# An antibody Fv against integration host factor subunit beta

The binder covers a helical face of integration host factor subunit beta, from Lentisphaerota, and the loop that follows it. Small alanines and a leucine lie there among positively charged arginines and lysines.

Target sequence: MSLTKRKIALAVAARTRMTQQMAFNAVQATLDVIVEELSKGGHIELRGFGVFEIVTQKPRVGRNPNNPTQEVKIPARKVVKFRAGRKLAENVRKLKV

Starting design: VH: EVQLVESGGGLVQPGKSLKLSCEASGFTVSKYNMHWVRQAPGRGLESVAYILPVGGTIKYADAVKGRFTVSRDNAKNLLFLQMNILKSEDTAMYYCAREGLFDVYWGQGTMVTVSS VL: DIQMTQSPSSLPASLGDRVTINCQASQDSGIPLNWYQQKPGKAPKLLIYYADELVDGVPSRFSGSGSGRDSSFTISSLESEDIGSYYCQQLSPNIDTFGPGTKLEIK

The predicted pose of the binder on its target:
């Protein structure tokens, strides 16, 4: 079961003893700011968490699955990349495989 | 493993003071919402106080406000409840609890009896 | 402080019964509530958090619902191990408040 925005906001509300409405608003506004910065090609560094950045994915060539002899060009594009901070990466490495 | 051990309970006379301790292991006290909850014999649960990690906000039940004080020693990983001007209605089992995101851990409690 | 009512205060029931316990707060705190089970001589055990979320390892016969000032807790089919006291706990920006409790007994 995935942790949803609703569940994050409820956890924030409970942990900080703010109302659900205040927590939902704060969580949503935080995500909106992140989307706005990344949409401008920006860069977000959150110490203790990680870095969001925009990178260019190089063009490549694929094949049409319906016609394997046909080449399909996949052009260059911008994508979002997240890099976990050191502590987060260390914690994830400790998870059982 | 998360463990909470309360101590410092006992028999005291009305008007006297008592200090309870909660020793935490397996987690850092300053990073969690910590609670004192009491239960009079044969009665229900009653929130006494809590302390938040962010900003160090402390809240008290009306019944104990001005008489009880919560504090913590982050270096020793201890939570305290200083109880002053004790009354017979303060007689209860006192629990320390750690509130996590999806769980709550409780100690076994320490008994406080206020009787003349 | 928020005042909580909880009904019934005592609930004799038979094995296999559907059991429902209700809580009402004097005001909506804006934060969801929890449900606890307490066995005699033991510390309380969290069963339901945020009104309707089951703690990991809690049997699925337990459930919670409700919002605002009104919440309910249900055991779909009572088992002998469910004997004990049940408390709602309203979370609040000031102080949290427990309901007065419901003592669940086997007839």
């Amino acid at each position: 079961m995935s942790l949803t925005k609703r569940k994050i906001a409820l956890a924030v509300a409970a942990r900080t003893r703010m109302t659900q409405q205040m927590a939902f608003n704060a969580v949503q506004a935080t995500l909106d700011v992140i989307v706005e910065e990344l949409s401008k090609g920006g860069h977000i560094e959150l110490r203790g968490f990680g870095v969001f950045e925009i990178v260019t994915q190089k063009p490549r060539v694929g094949r049409n699955p319906n016609n394997p002899t046909q080449e399909v060009k996949i052009p260059a594009r911008k994508v979002v990349k997240f890099r976990a901070g050191r502590k987060l990466a260390e914690n994830v490495r400790k998870l059982k495989v | 493993e998360v463990q909470l051990v309360e101590s410092g309970g006992g028999l005291v006379q009305p008007g006297k003071s008592l200090k309870l301790s909660c020793e935490a292991s397996g987690f850092t006290v300053s990073k969690y919402n910590m609670h004192w909850v009491r239960q009079a014999p044969g009665r229900g649960l009653e929130s006494v106080a809590y302390i938040l990690p962010v900003g160090g906000t402390i809240k008290y039940a009306d019944a104990v406000k001005g008489r009880f004080t919560v504090s913590r020693d982050n270096a020793k990983n201890l939570l305290f409840l200083q109880m002053n001007i004790l009354k017979s209605e303060d007689t209860a089992m006192y629990y320390c609890a750690r509130e996590g995101l999806f769980d709550v851990y409780w100690g076994q409690g320490t008994m406080v009896t206020v009787s003349s | 402080d928020i005042q909580m009512t909880q009904s019934p205060s005592s609930l004799p029931a038979s094995l296999g019964d559907r059991v429902t316990i209700n809580c009402q707060a004097s005001q909506d705190s804006g934060i969801p509530l929890n449900w606890y089970q307490q066995k005699p001589g033991k510390a309380p055990k969290l069963l339901i958090y945020y009104a309707d979320e089951l703690v990991d390892g809690v049997p699925s016969r337990f459930s919670g619902s409700g919002s605002g000032r009104d919440s309910s807790f249900t055991i779909s089919s009572l088992e002998s191990e469910d004997i004990g006291s049940y408390y709602c706990q309203q979370l609040s920006p000031n102080i949290d408040t427990f309901g007065p409790g419901t003592k669940l007994e086997i007839k």

All structures and binding effects here are computed, not measured. Numbering runs sequentially along each chain, without an antibody numbering scheme. Binder residues are marked VH or VL, and unmarked residues are the target's. Each round edits the incumbent, the best design so far, and is judged against it.

## The loops around Arg17 and the helical face

In round 1, what happens when VH Tyr50, VH Leu52 and VL Tyr50 all go to Arg, and VL Pro93 to Gly?

Prediction: the modelled interaction gets far weaker. Both VH residues originally pack against Arg17, which VL Pro93 grazes, while VL Tyr50 covers Leu10, Ala11 and Ala14. The variant has no reliable pose. Three added positive charges plausibly clash with this basic surface.

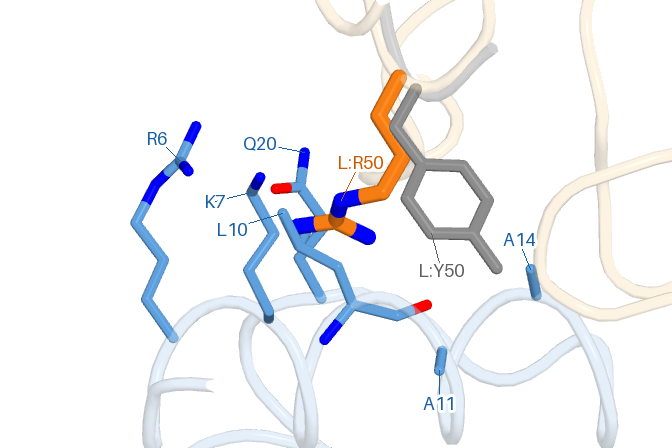
VL Tyr50 to Arg, laid onto the earlier pose near Leu10, Ala11 and Ala14, with the old side chain gray, the new one orange and target residues blue. Throughout, dashed lines are the polar contacts of just the one model drawn; the text counts only contacts that most of the models share.

What does round 2's edit, VL Pro32 to Tyr in CDR-L1, do?

Prediction: affinity stays about level. The ring keeps proline's contact with Gln20 and trades Leu10 for Ala14. VH Asn33 gains a backbone hydrogen bond to Ala14, but VL Tyr50 loses Ala11 and Ala14, so gains and losses may cancel.

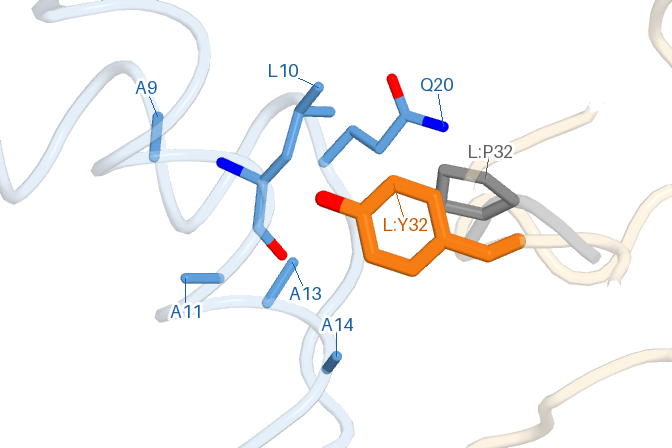
VL Pro32 to Tyr, with Leu10, Ala14 and Gln20.

How does VH Glu99 to Asp, in CDR-H3, fare in round 3?

Prediction: affinity decreases. The glutamate forms a salt bridge with Arg17, and the variant cannot be placed confidently. Aspartate has the same charge but is one carbon shorter, suggesting that reach matters.

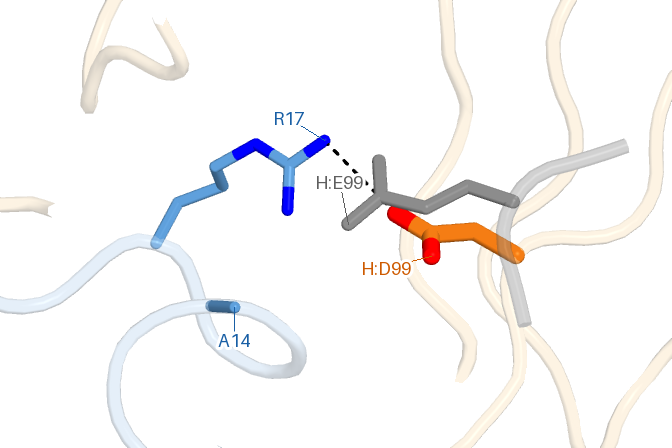
VH Glu99 to Asp, with Ala14 and Arg17.

And VL Pro93 to Val, in CDR-L3, in round 4?

Prediction: the modelled interaction is essentially unchanged. Proline skims Arg17, whereas valine rests against Met18, and VH Phe102 settles onto Leu3. These peripheral contacts apparently add little.

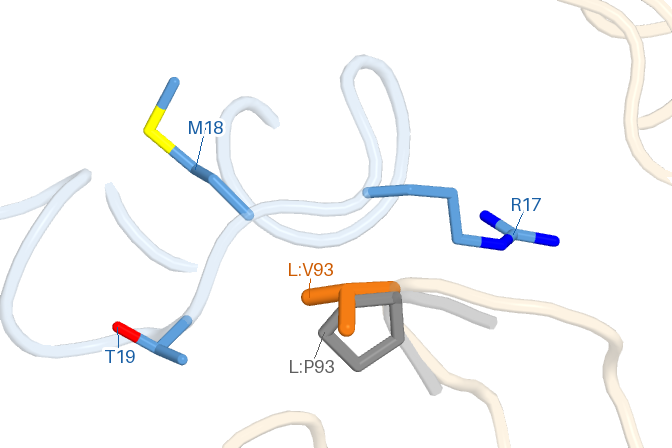
VL Pro93 to Val, with Arg17, Met18 and Thr19.

Round 5 pairs VH Phe102 to Ala with VL Tyr50 to Glu. What follows?

Prediction: the modelled interaction gets weaker. VH Phe102 only brushes Leu3, while VL Tyr50 lies over Leu10, Ala11 and Ala14. Without them, no dependable pose emerges. Glutamate probably suits that nonpolar patch poorly, though either edit could be responsible.

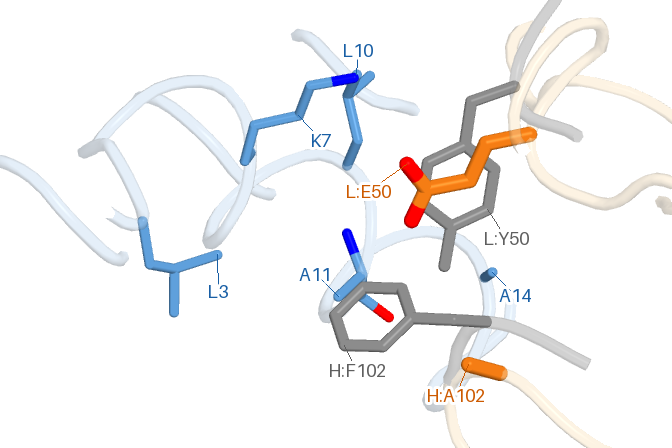
VL Tyr50 to Glu and VH Phe102 to Ala, with Leu3, Leu10, Ala11 and Ala14.

What if round 6 combines VL Pro32 to Tyr with VL Leu91 to Tyr?

Prediction: affinity decreases sharply. The original residues pack on Leu10 and Gln20, and on Arg17, respectively; the variant's pose is uncertain. VL Tyr32 alone is neutral, so the likely problem is a bulky ring at VL 91, or the two rings crowding each other.

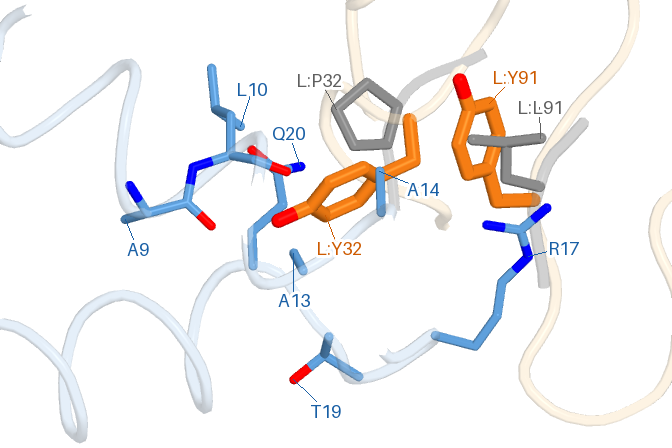
VL Pro32 to Tyr and VL Leu91 to Tyr, laid onto the earlier pose near Leu10, Ala14, Arg17 and Gln20.

## CDR-H3 and the surrounding loops

Where does VH Leu101 to Phe lead in round 7?

Prediction: the modelled interaction gets stronger, and this variant becomes the incumbent. Leucine packs against Arg15 alone, while phenylalanine also reaches Ala11. Its broad, flat ring plausibly covers the helix better. Nearby, VH Lys31 gains a backbone-mediated hydrogen bond with Arg15, VH Pro53 packs on that arginine, and VH Asn33 bonds to the Ala14 backbone.

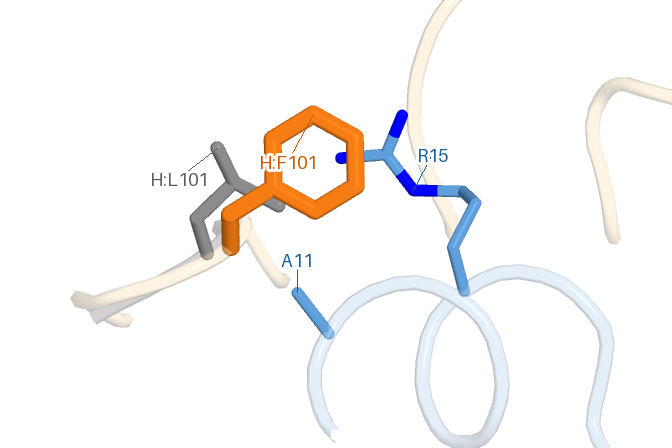
VH Leu101 to Phe, with Ala11 and Arg15.

What comes of round 8's VH Val54 to Ile, in CDR-H2, and VL Val55 to Ala, in CDR-L2?

Prediction: affinity increases, and both edits are carried forward. Neither position holds a steady target contact before or after. The only gain is VL Pro32 packing on Gln20, so the contacts hardly explain the result.

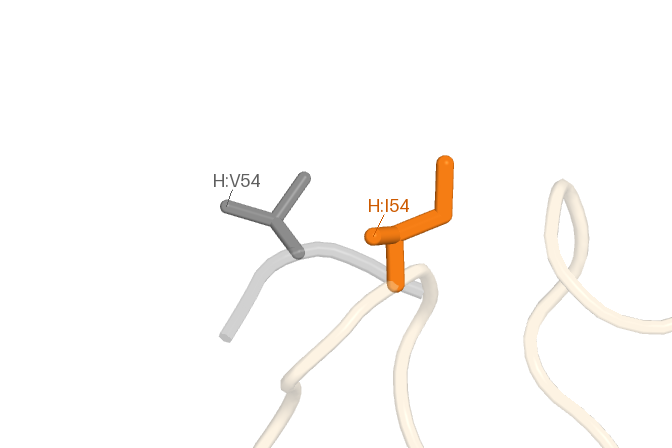
VH Val54 to Ile, with the old binder laid onto the new pose and no target residue close enough to draw.

Round 9 brings VH Tyr50 to Ser, VL Ser29 to Asp, VL Tyr49 to His and VL Leu91 to Arg. How does it fare?

Prediction: the modelled interaction gets much weaker. VH Ser50 gives up the tyrosine's packing on Arg17, and VL His49, in the framework, loses both packing and a hydrogen bond with Lys7. VL Asp29 drops a glancing contact with Thr19. VL Arg91 still packs on Arg17 but sets like charges together. Lost packing and repulsion probably both contribute.

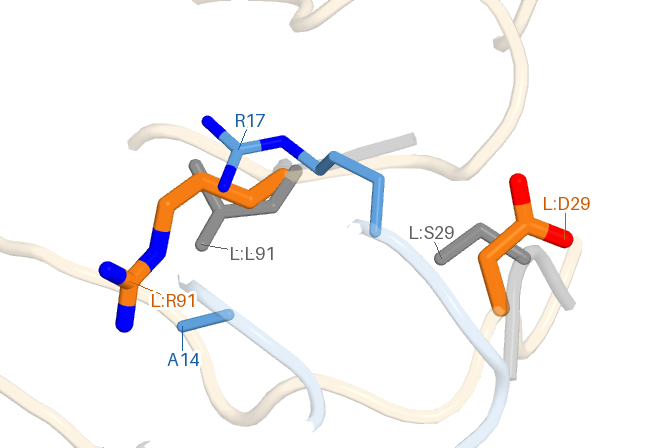
VL Leu91 to Arg and VL Ser29 to Asp, with Ala14 and Arg17.

What does VH Phe101 to Ile do in round 10?

Prediction: affinity decreases steeply. Isoleucine still touches Ala11 and Arg15, but VH Pro53 leaves Arg15, VH Phe102 leaves Ala11, and VL Tyr49 loses its hydrogen bond to Lys7. Since phenylalanine also outperforms leucine, the ring may seat its neighbours better than a branched aliphatic chain can.

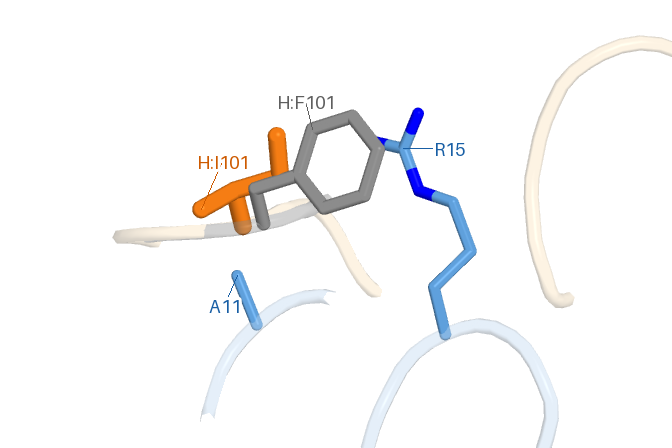
VH Phe101 to Ile, with Ala11 and Arg15.

## CDR-L1, CDR-L2 and the VH side

In round 11, what results from VH Gly56 to Asn, VL Ile31 to Glu, VL Pro32 to Leu and VL Asp52 to Tyr?

Prediction: affinity increases, and all four edits join the incumbent. Where isoleucine lay against Arg17 and Met18, VL Glu31 forms a salt bridge with Arg6, packs on Leu10 and Gln20, and hydrogen-bonds to Gln20. VL Leu32 keeps Leu10 and exchanges Gln20 for Ala13 and Ala14. VL 52, previously out of contact, now packs on and hydrogen-bonds to Arg6, while VH 56 remains uninvolved. VL Gly30 loses its backbone bond with Gln20. Engaging Arg6 and covering the alanines plausibly help, but no edit is isolated.

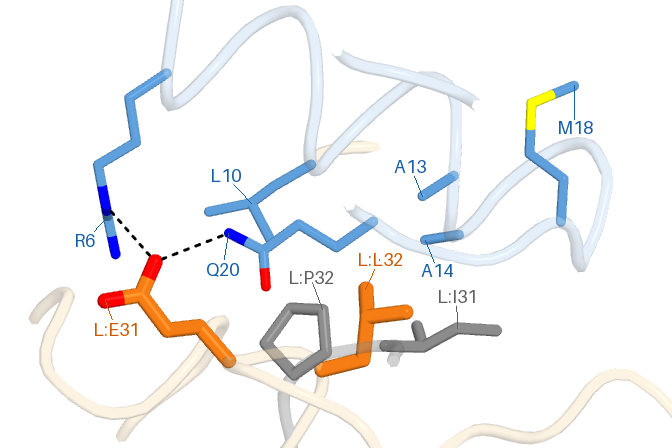
VL Ile31 to Glu and VL Pro32 to Leu, with the old binder laid onto the new pose near Arg6, Leu10, Ala14 and Gln20.

What about VH His35 to Leu with VH Pro53 to Ala, in round 12?

Prediction: the modelled interaction holds roughly steady. Before and after, these positions merely graze Arg17 and Arg15, respectively. VL Pro93 gains packing on Arg17, to no evident benefit.

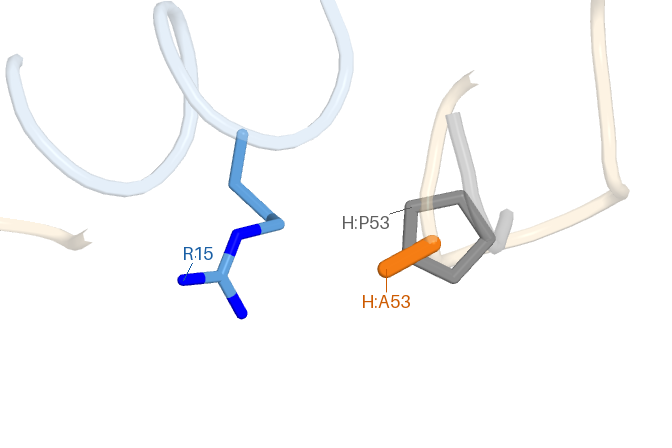
VH Pro53 to Ala, with Arg15.

Round 13 takes VH Asn33 to Thr, VH His35 to Tyr, VL Tyr50 to Phe and VL Leu91 to Met. What is the effect?

Prediction: the modelled interaction gets weaker. VH Thr33 loses asparagine's hydrogen bonds to the backbone of Ala14 and Arg15. VL Phe50 keeps Leu10 and Ala11 but loses Ala14, and VL Met91 keeps Ala14 but loses Arg17. New hydrogen bonds, from VH Tyr35 to Arg17 and between VH Glu99 and Arg15, apparently fail to compensate.

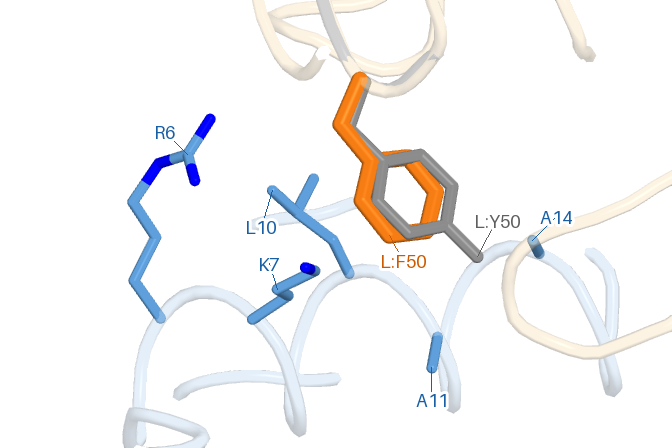
VL Tyr50 to Phe, with Leu10, Ala11 and Ala14.

How does VH His35 to Leu behave alone, in round 14?

Prediction: affinity is about the same. Either side chain only skims Arg17, suggesting a tolerant position, and extra packing by VL Leu32 and VL Pro93 makes no clear difference.

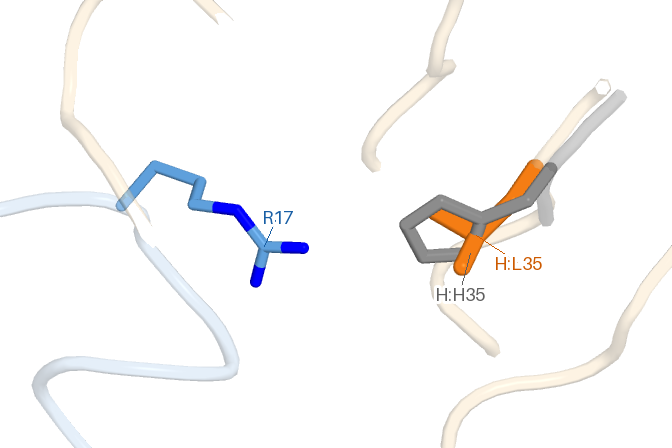
VH His35 to Leu, with Arg17.

What happens in round 15, with VH Lys31 to Ser, VH Phe101 to Leu, VL Glu31 to Gln and VL Tyr52 to Asp?

Prediction: affinity decreases greatly. VH Ser31 removes a positive charge near Lys87, but VH Leu101 loses Ala11. VL Gln31 offers Arg6 a hydrogen bond in place of a salt bridge, and VL Asp52 scarcely reaches Arg6. The leucine's disadvantage echoes round 7, and the looser hold on Arg6 probably adds to it.

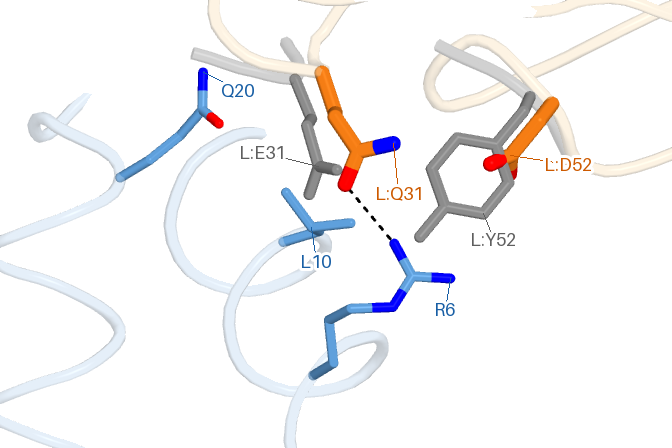
VL Glu31 to Gln and VL Tyr52 to Asp, with Arg6, Leu10 and Gln20.

## The whole interface

The best design is the round 11 incumbent, carrying the edits of rounds 7, 8 and 11. Its predicted affinity is far above the starting design's, and its interface is modelled with moderate confidence.

Final design: VH: EVQLVESGGGLVQPGKSLKLSCEASGFTVSKYNMHWVRQAPGRGLESVAYILPIGNTIKYADAVKGRFTVSRDNAKNLLFLQMNILKSEDTAMYYCAREGFFDVYWGQGTMVTVSS VL: DIQMTQSPSSLPASLGDRVTINCQASQDSGELLNWYQQKPGKAPKLLIYYAYELADGVPSRFSGSGSGRDSSFTISSLESEDIGSYYCQQLSPNIDTFGPGTKLEIK

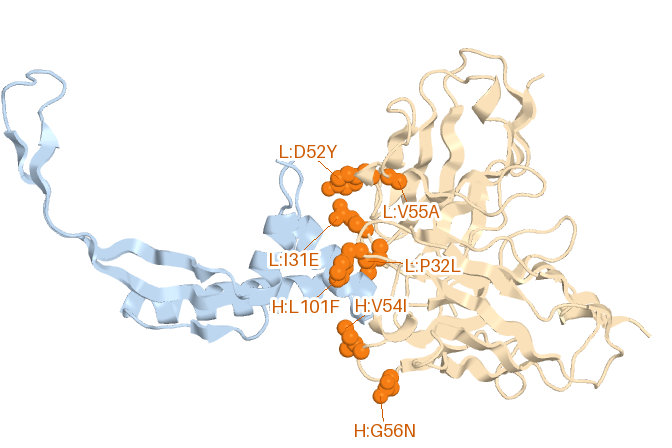
The final complex, with the target pale blue, the binder pale orange and side chains that differ from the start as orange spheres.

What does this target want? The predictions favor acidic side chains that reach its basic residues: VH Glu99 and VL Asp96 at Arg17, VL Glu31 at Arg6, and VL Glu53 at Arg6 and Lys7. They favor nonpolar cover over the helix, from VH Phe101, VH Phe102, VL Tyr50 and VL Leu32. The best model also has VH Asn33 bonding to the target backbone, VL Tyr49 and VL Tyr52 holding Lys7 and Arg6, and VH Tyr50, VH Leu52 and VL Leu91 packing around Arg17.

The clearest predicted penalties come from shortening VH Glu99 or replacing the ring at VH 101 with an aliphatic chain. Combined edits also argue, less directly, against added arginines, charge at VL 50 and extra bulk at VL 91.